Biochemist: The target is 5-formyltetrahydrofolate cyclo-ligase from Dolosicoccus paucivorans: MTKQSIRQDTLNALDQMPQALRQVYEDNLLHQLLNKIQRESIKTIGFYYGFHPEIMTPHFFDTLWQEGVQIYLPRMQPKRQLTFHRYQDQDPLDVAFKDRVYQPYNEAKSIDPSQLDLLIVPGVAFKLDGHRIGHGGGYYDRLLEKSTMPTIALVFPQQVYKADAWNVQAHDCAVESLLIARKENEED

The starting design is a 64-residue minibinder: MSEEVREMVEDMAEDLYENGGEPPEDTEDDYESFAELFGDEVDLPEFRAMVEDAMEEIEEERNQ

Backbone model:
């Protein structure tokens, strides 16, 4: 299967997910993330701006801000680089590519990605070993290759694939771990 | 053509030039993804041709 066919099949499966199940999964992911934040004293997170049918990450931001977390969002730069900029409630976003990309303006306070306590990496399809298929262009692979901050992905079960579902290329970088949504929160 | 498309063409042409004129791994996936991002402004064959033309211009300018 090609990366593009996996990408399309996965997005279609997510789009077909009943809204009630999606809400349960997003609530569970937020619960897991909050537990990680508290356990590891995470203060700064590199996040991303996600849209349906993927995880709608803006739904997480109010709770994270209330917990004292600083959120930074990526901005696409020349040479397929990413810069990360502080995102606070009501901050303006640069809407680009016919509304397909929401990103902070260059003027928003930036952070060196190596200073993030945690980077949450987007993707469409994931293997359990942390390899992923993103939206293409290689922006996060370039970032991960040169960075050392802790990395995770937030994942719906429909996005998880077998180890041999696609071929990993020489420059593909894995995230360190996955938080996979469950229907029920686990007590620690 | 929008500034966003022009900038992406130059970025990919630079990558192609820096890789010795040979496409890096996943170049076709990159073309497909960027063409989708552009919507109806540029189709995939047009985008590919623009990148190749831009790379050839870089090569001629720098290898004279």
């Amino acid at each position: 299967m090609t990366k593009q066919s996996i990408r399309q099949d996965t997005l279609n499966a997510l789009d077909q997910m009943p809204q009630a199940l999606r809400q349960v999964y997003e609530d569970n992911l937020l619960h897991q993330l909050l537990n990680k934040i508290q356990r590891e004293s995470i203060k700064t997170i590199g996040f991303y701006y996600g849209f349906h049918p993927e995880i709608m990450t803006p739904h997480f931001f109010d709770t994270l801000w209330q917990e004292g977390v600083q959120i930074y969002l990526p901005r696409m730069q020349p040479k397929r680089q990413l810069t990360f900029h502080r995102y606070q409630d009501q901050d303006p976003l640069d809407v680009a590519f016919k509304d397909r990309v929401y990103q902070p303006y260059n003027e928003a306070k930036s952070i060196d990605p190596s200073q993030l306590d945690l980077l949450i990496v987007p993707g469409v399809a994931f293997k359990l070993d942390g390899h992923r298929i993103g939206h293409g262009g290689g922006y996060y692979d370039r970032l991960l290759e040169k960075s050392t901050m802790p990395t995770i992905a937030l994942v719906f079960p429909q996005q998880v694939y077998k180890a041999d579902a696609w071929n990993v290329q020489a420059h593909d970088c894995a995230v360190e771990s996955l938080l996979i949504a469950r229907k029920e929160n686990e007590e620690d | 053509m929008s500034e966003e498309v022009r900038e992406m063409v130059e970025d990919m042409a630079e990558d192609l030039y820096e890789n010795g004129g040979e496409p890096p791994e996943d170049t076709e996936d990159d073309y497909e993804s960027f063409a989708e991002l552009f919507g109806d402004e540029v189709d995939l064959p047009e985008f590919r041709a623009m990148v190749e033309d831009a790379m050839e211009e870089i090569e001629e300018e720098r290898n004279q």

What is the site like?

Structural biologist: It combines basic target residues, including K3, R7, R80, K98, R100 and R142, with nonpolar surface from M76, P78, F97 and Y139, and a glycine-rich loop after H135. All structures and binding effects here are computed, so experiments might show something different.

Biochemist: How does the binder fare with E4L+E36K?

Structural biologist: These glutamates sit in helices 1 and 2, with no assignable contacts because the starting design has no reliable placement on the target. The candidate underperforms in silico. It cannot be placed either, so contacts offer no explanation. The start remains the parent sequence, the best design so far.

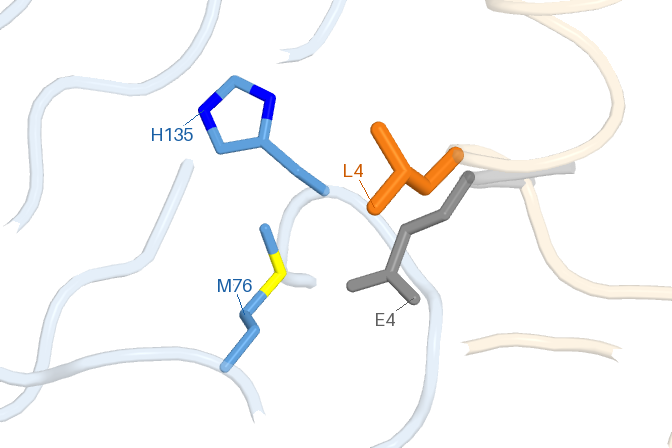
E4L is shown near target M76 and H135, with the old side chain gray, the new one orange and target residues blue. Each close-up shows one of several predicted models, with close polar atoms joined by dashes; a bond that most other predictions lack is treated as absent in the text.

Biochemist: What about D26A+E32D+F38L?

Structural biologist: Binder D26 lies in a loop, and E32 and F38 in helix 2, all without known partners. The candidate performs about level with the parent sequence in silico. Its position remains uncertain, and the mutations are dropped.

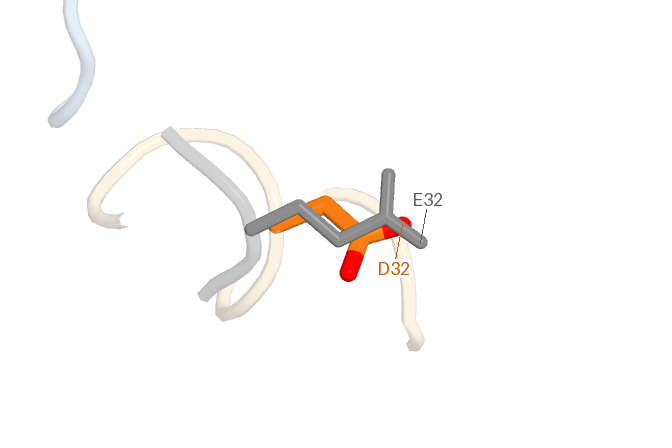
The close-up shows binder mutation E32D.

Biochemist: And Y31L+F38L?

Structural biologist: Both replace helix 2 aromatics whose contacts are undefined. This candidate outperforms in silico and becomes the parent sequence. A credible pose emerges, with binder L38 against target F97 and binder L31 making no lasting contact. Leucine may fit beside that ring, but F38L brings no gain in the previous combination, so Y31L or the pairing may matter.

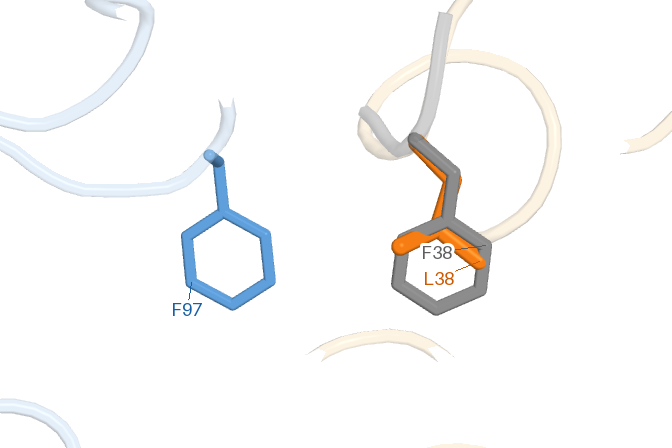
F38L is shown beside target F97.

Biochemist: What happens with M8L+E56K?

Structural biologist: Binder M8, in helix 1, rests against target F97, while E56, in binder helix 3, has no consistent partner. The pair outperforms by a wide margin in silico, and both are kept. L8 retains the contact with target F97, binder D11 now meets target P78, and binder D40 forms a salt bridge with target K98. The less flexible leucine may seat the helix better, though its effect cannot be separated from the charge reversal at 56.

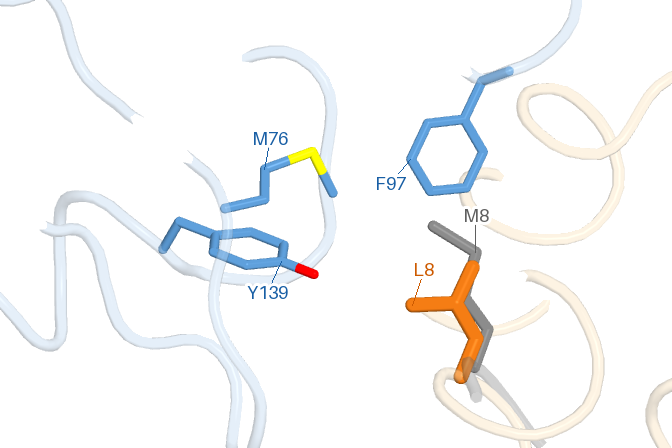
M8L is shown with target M76, F97 and Y139.

Biochemist: What does D26T+F34Q do?

Structural biologist: Binder D26 pairs with target K3, but also lies near the like-charged target D172. F34, in binder helix 2, lies against target R80, G137 and Y139. In silico, the candidate underperforms badly. T26 only grazes target Q169, Q34 scarcely reaches target G137 and Y139, and packing elsewhere on target K3 and R100 disappears. New contacts with target K79 and R80 do not compensate. Losing the broad aromatic face, the salt bridge or both is the likely cost.

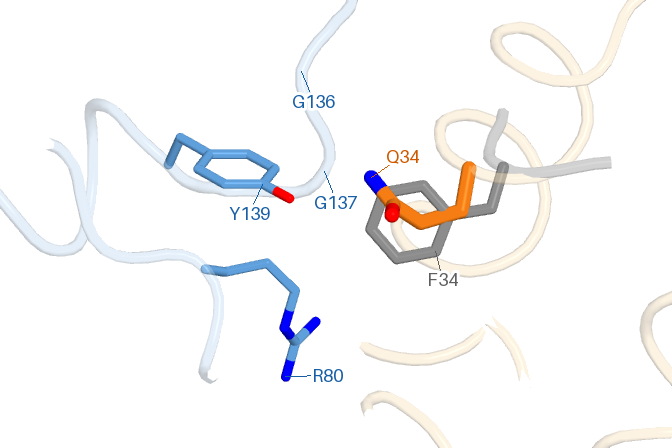
F34Q is shown among target R80, G136, G137 and Y139.

Biochemist: How about E7M alone?

Structural biologist: Binder E7, in helix 1, has no persistent target contact. The mutation outperforms in silico and joins the parent sequence. M7 settles against target P78, although binder E36 loses its hydrogen bond to target Q4. The gain belongs to this one mutation, probably because a flexible nonpolar side chain covers a proline ring better than a carboxylate can.

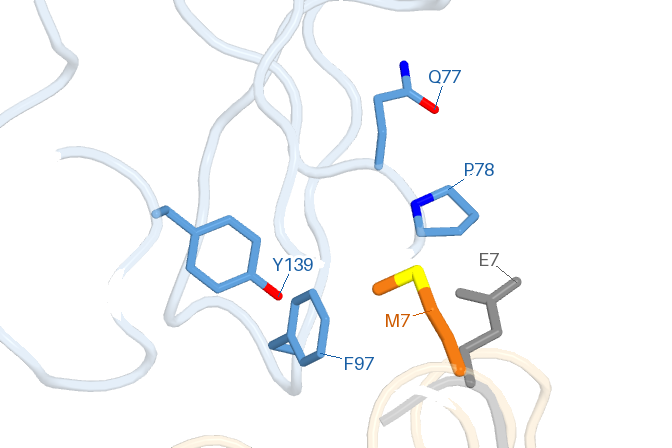
E7M is shown with target Q77, P78, F97 and Y139.

Biochemist: And M12L?

Structural biologist: Binder M12, also in helix 1, just brushes target R80. The result is essentially a tie in silico, so methionine stays. L12 is equally peripheral, which may explain the tolerance, and added packing between binder F34 and target R80 brings no evident benefit.

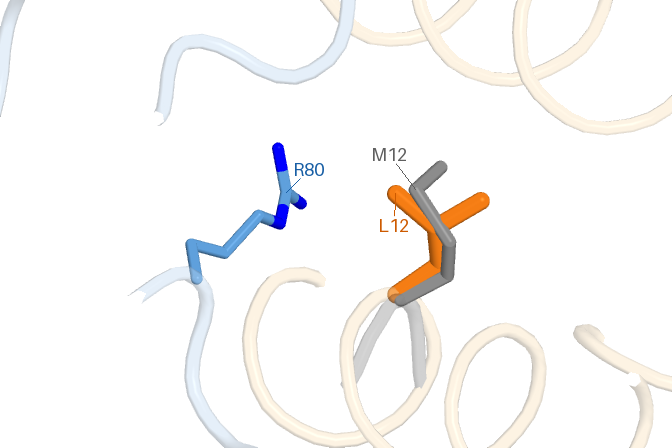
M12L is shown beside target R80.

Biochemist: What comes of D43T?

Structural biologist: D43 occupies a binder loop and does not engage the target. Performance in silico is about unchanged, and the parent sequence stands. Threonine finds no partner either, so this charge seems to matter little.

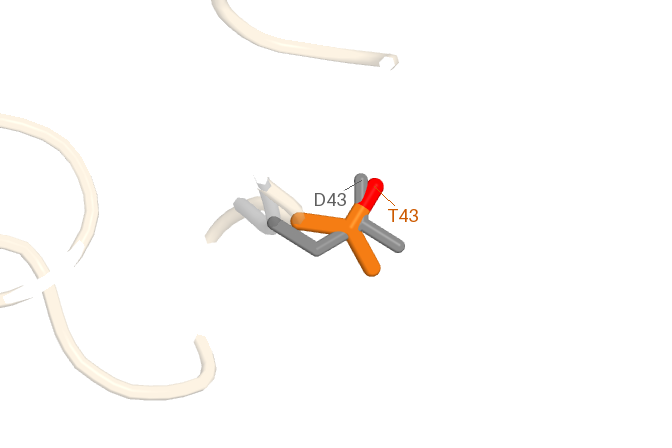
The close-up shows binder mutation D43T.

Biochemist: How does E4V+L8Y+E25Q compare?

Structural biologist: Binder E4 touches target A96 and F97 and hydrogen-bonds to the latter's backbone. Binder L8 also meets that phenylalanine, and the binder's loop residue E25 leans on target Q169. The candidate underperforms severely in silico, with no dependable pose left. Tyrosine may crowd the space that leucine fills, and valine's side chain cannot hydrogen-bond, but the blame cannot be divided.

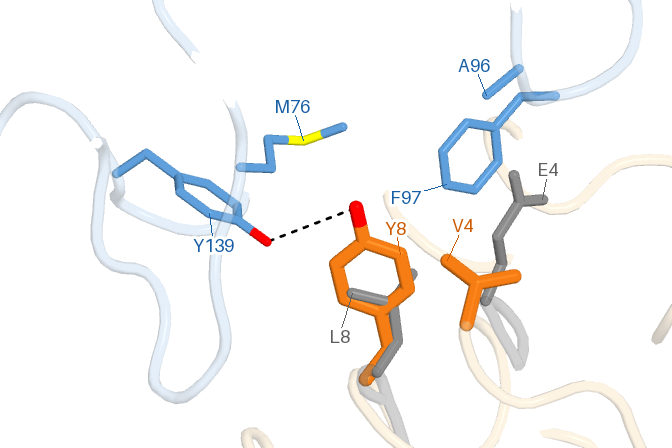
L8Y and E4V are shown with target M76, A96, F97 and Y139.

Biochemist: What about E32V+L38Y+E41V?

Structural biologist: Binder L38 contacts target F97, while binder E32 and loop residue E41 skim target Q4 and K98, respectively. This set underperforms heavily in silico and can no longer be placed with confidence. A larger, more polar ring at 38 may fit poorly, and removing two acids may reduce attraction to this basic site.

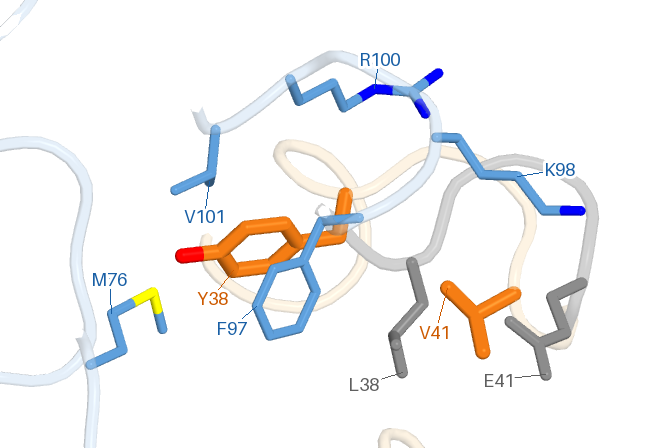
L38Y and E41V are shown with target M76, F97, K98, R100 and V101.

Biochemist: And E4V+L37E?

Structural biologist: Binder E4 holds its hydrogen bond to the target backbone, and L37, in binder helix 2, lies against target F97 and R100. The pair underperforms by a large margin in silico. V4 keeps the packing but not the bond, while E37 still touches target F97 and makes a backbone hydrogen bond with target R100. Other contacts shift both ways: binder M7 gains target M76, for instance, but binder D15 loses its salt bridge to target R142. Placing a charge beside a nonpolar ring is plausibly costly, as is losing the bond at position 4.

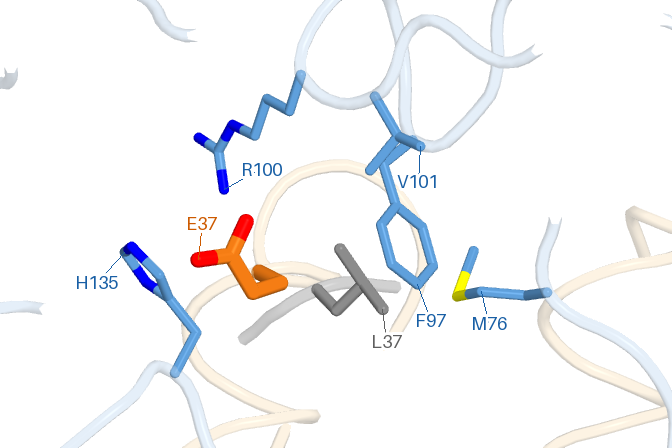
L37E is shown among target M76, F97, R100, V101 and H135.

Biochemist: What does M7E+L8M+L37M give?

Structural biologist: Binder M7 covers target P78, L8 meets target F97, and L37 spans target F97 and R100. In silico, this candidate greatly underperforms. E7 hardly reaches target Q77 and P78, M8 still meets target F97, and M37 trades target R100 for M76. Two mutations undo parts of earlier gains, so the loss need not come from methionine at 37.

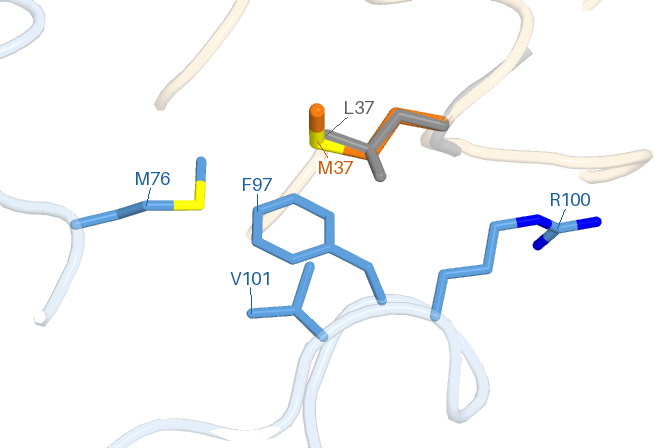
L37M is shown with target M76, F97, R100 and V101.

Biochemist: How about E4Y+L37E?

Structural biologist: In the parent sequence both residues touch target F97, with E4 also on target A96 and L37 on target R100. The candidate underperforms sharply in silico. Y4 lies against target M76, A96 and F97 and hydrogen-bonds to target D94 and Q103, but lacks the original backbone bond. E37 retains only target F97. Extra contacts evidently do not guarantee improvement. Both candidates carrying L37E fare poorly, which casts suspicion on it, though both also alter position 4.

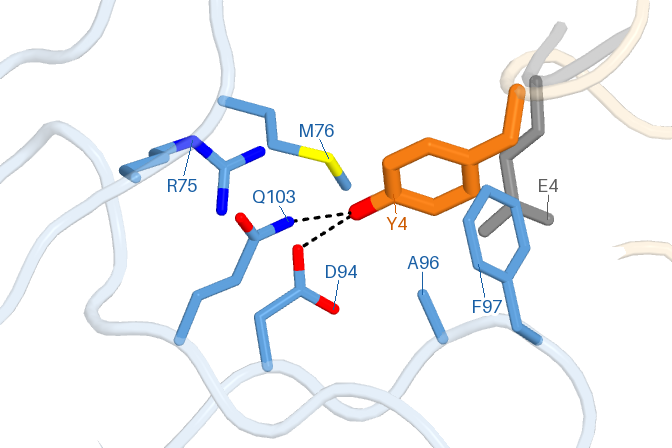
E4Y is shown with target R75, M76, D94, A96, F97 and Q103.

Biochemist: What happens with L8E+E25Q?

Structural biologist: Binder L8 sits against target F97, and binder E25 against target Q169. The pair underperforms markedly in silico, leaving no trustworthy placement. Burying a carboxylate in a nonpolar contact is the likeliest problem. However, E25Q accompanies both L8E and L8Y, so it cannot be cleared.

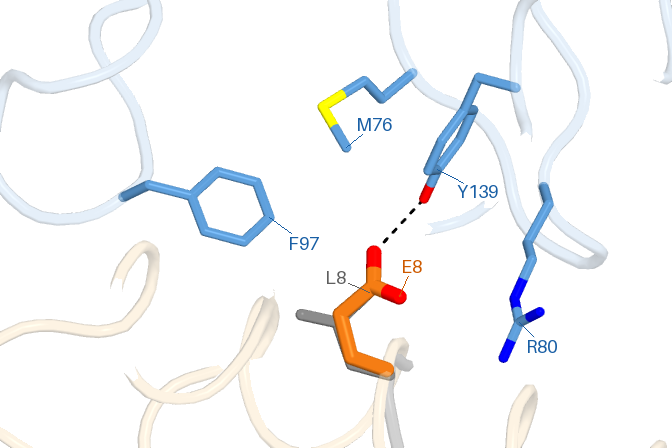
L8E is shown with target M76, R80, F97 and Y139.

Biochemist: And V42P+D53E+M55F?

Structural biologist: Binder V42 is in a loop, and D53 and M55 are in helix 3, none in sustained contact with the target. The trio outperforms in silico and is carried forward. The new residues also stay off the interface, but binder E41 gains a salt bridge with target K98, while binder D30 loses packing against target G137. Proline might stiffen the loop and orient its neighbour, or helix 3 might support the fold better. Direct contacts do not explain the gain.

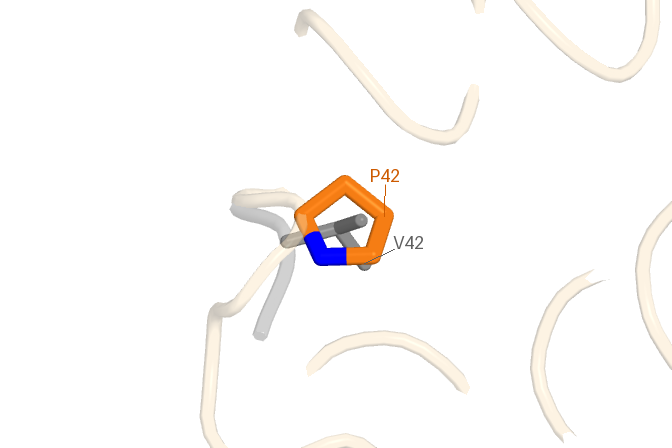
The close-up shows binder mutation V42P.

Biochemist: What does D11H+L37K do?

Structural biologist: Binder D11, in helix 1, lies against target P78 and K79 and hydrogen-bonds to that lysine's backbone. Binder L37 contacts target F97 and R100. In silico, the candidate underperforms drastically, and its pose becomes unresolved. Histidine may not reproduce the short aspartate's bond, and lysine would bring positive charge near target R100. Either could be responsible.

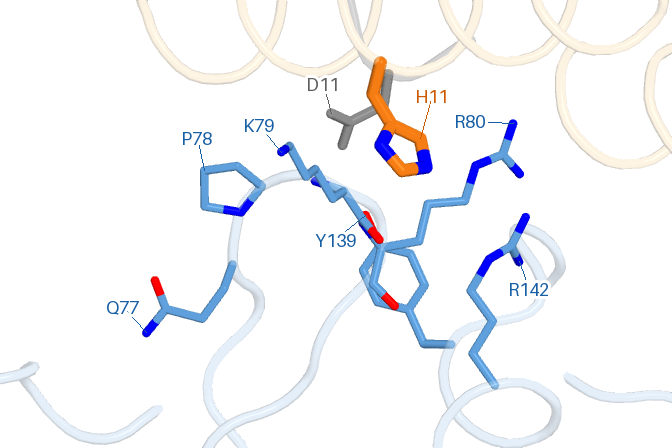
D11H is shown with target Q77, P78, K79, R80, Y139 and R142.

Biochemist: How does E4Q+D29E fare?

Structural biologist: Binder E4 touches target A96 and F97, with its bond to the target backbone. D29, in binder helix 2, rests on target K3 and forms a salt bridge with target R7. The candidate underperforms in silico. The new glutamine preserves the contacts at position 4, while E29 keeps the salt bridge but loses target K3. That suggests the longer acid fits less well, although the lost charge at 4 could also count.

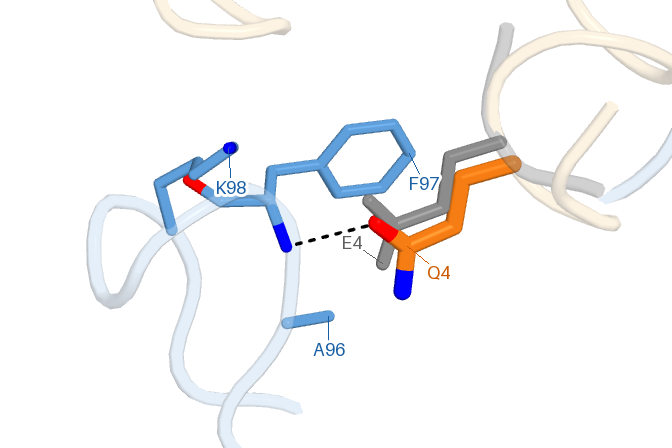
E4Q is shown with target A96, F97 and K98.

Biochemist: Which design is best overall?

Structural biologist: It carries E7M+M8L+Y31L+F38L+V42P+D53E+M55F+E56K, far outperforms the start in silico, and has a confidently predicted interface. Its sequence is: MSEEVRMLVEDMAEDLYENGGEPPEDTEDDLESFAELLGDEPDLPEFRAMVEEAFKEIEEERNQ

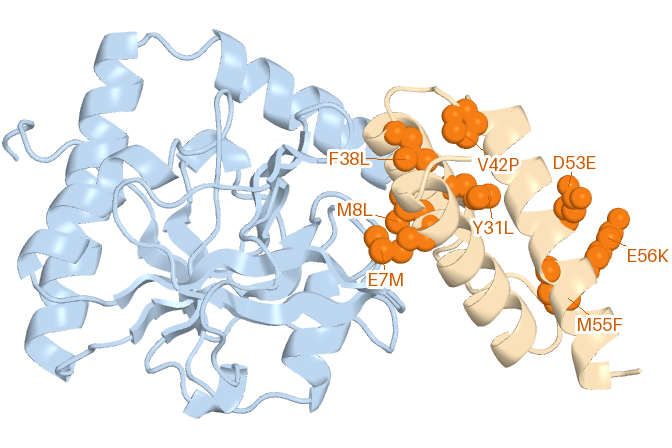
The whole final complex is shown with the target pale blue, the binder pale orange and side chains that differ from the start as orange spheres.

Biochemist: So what does this target want from a binder?

Structural biologist: The predictions favor a nonpolar centre built from helices 1 and 2. Binder leucines 8, 37 and 38 gather around target F97, binder M7 covers target Q77 and P78, and binder F34 lies against target R80, G137 and Y139.

Around that centre, they favor acids facing the target's basic residues: binder D15 with target R80 and R142, D29 with target R7, D30 with target R80, and E41 with target K98. Binder E4, D11, D30 and S33 hydrogen-bond to the target backbone at F97, K79, G137 and H135, respectively, and binder E25 rests on target Q169.

They disfavor candidates with a charge at binder position 8 or 37, tyrosine at 8 or 38, glutamine at 34, or replacements for E4 and D11. Those warnings all come from combined mutations, and only M7 has an isolated benefit. The predictions therefore favor preserving the leucine cluster and its polar surroundings, while leaving room for changes outside the interface.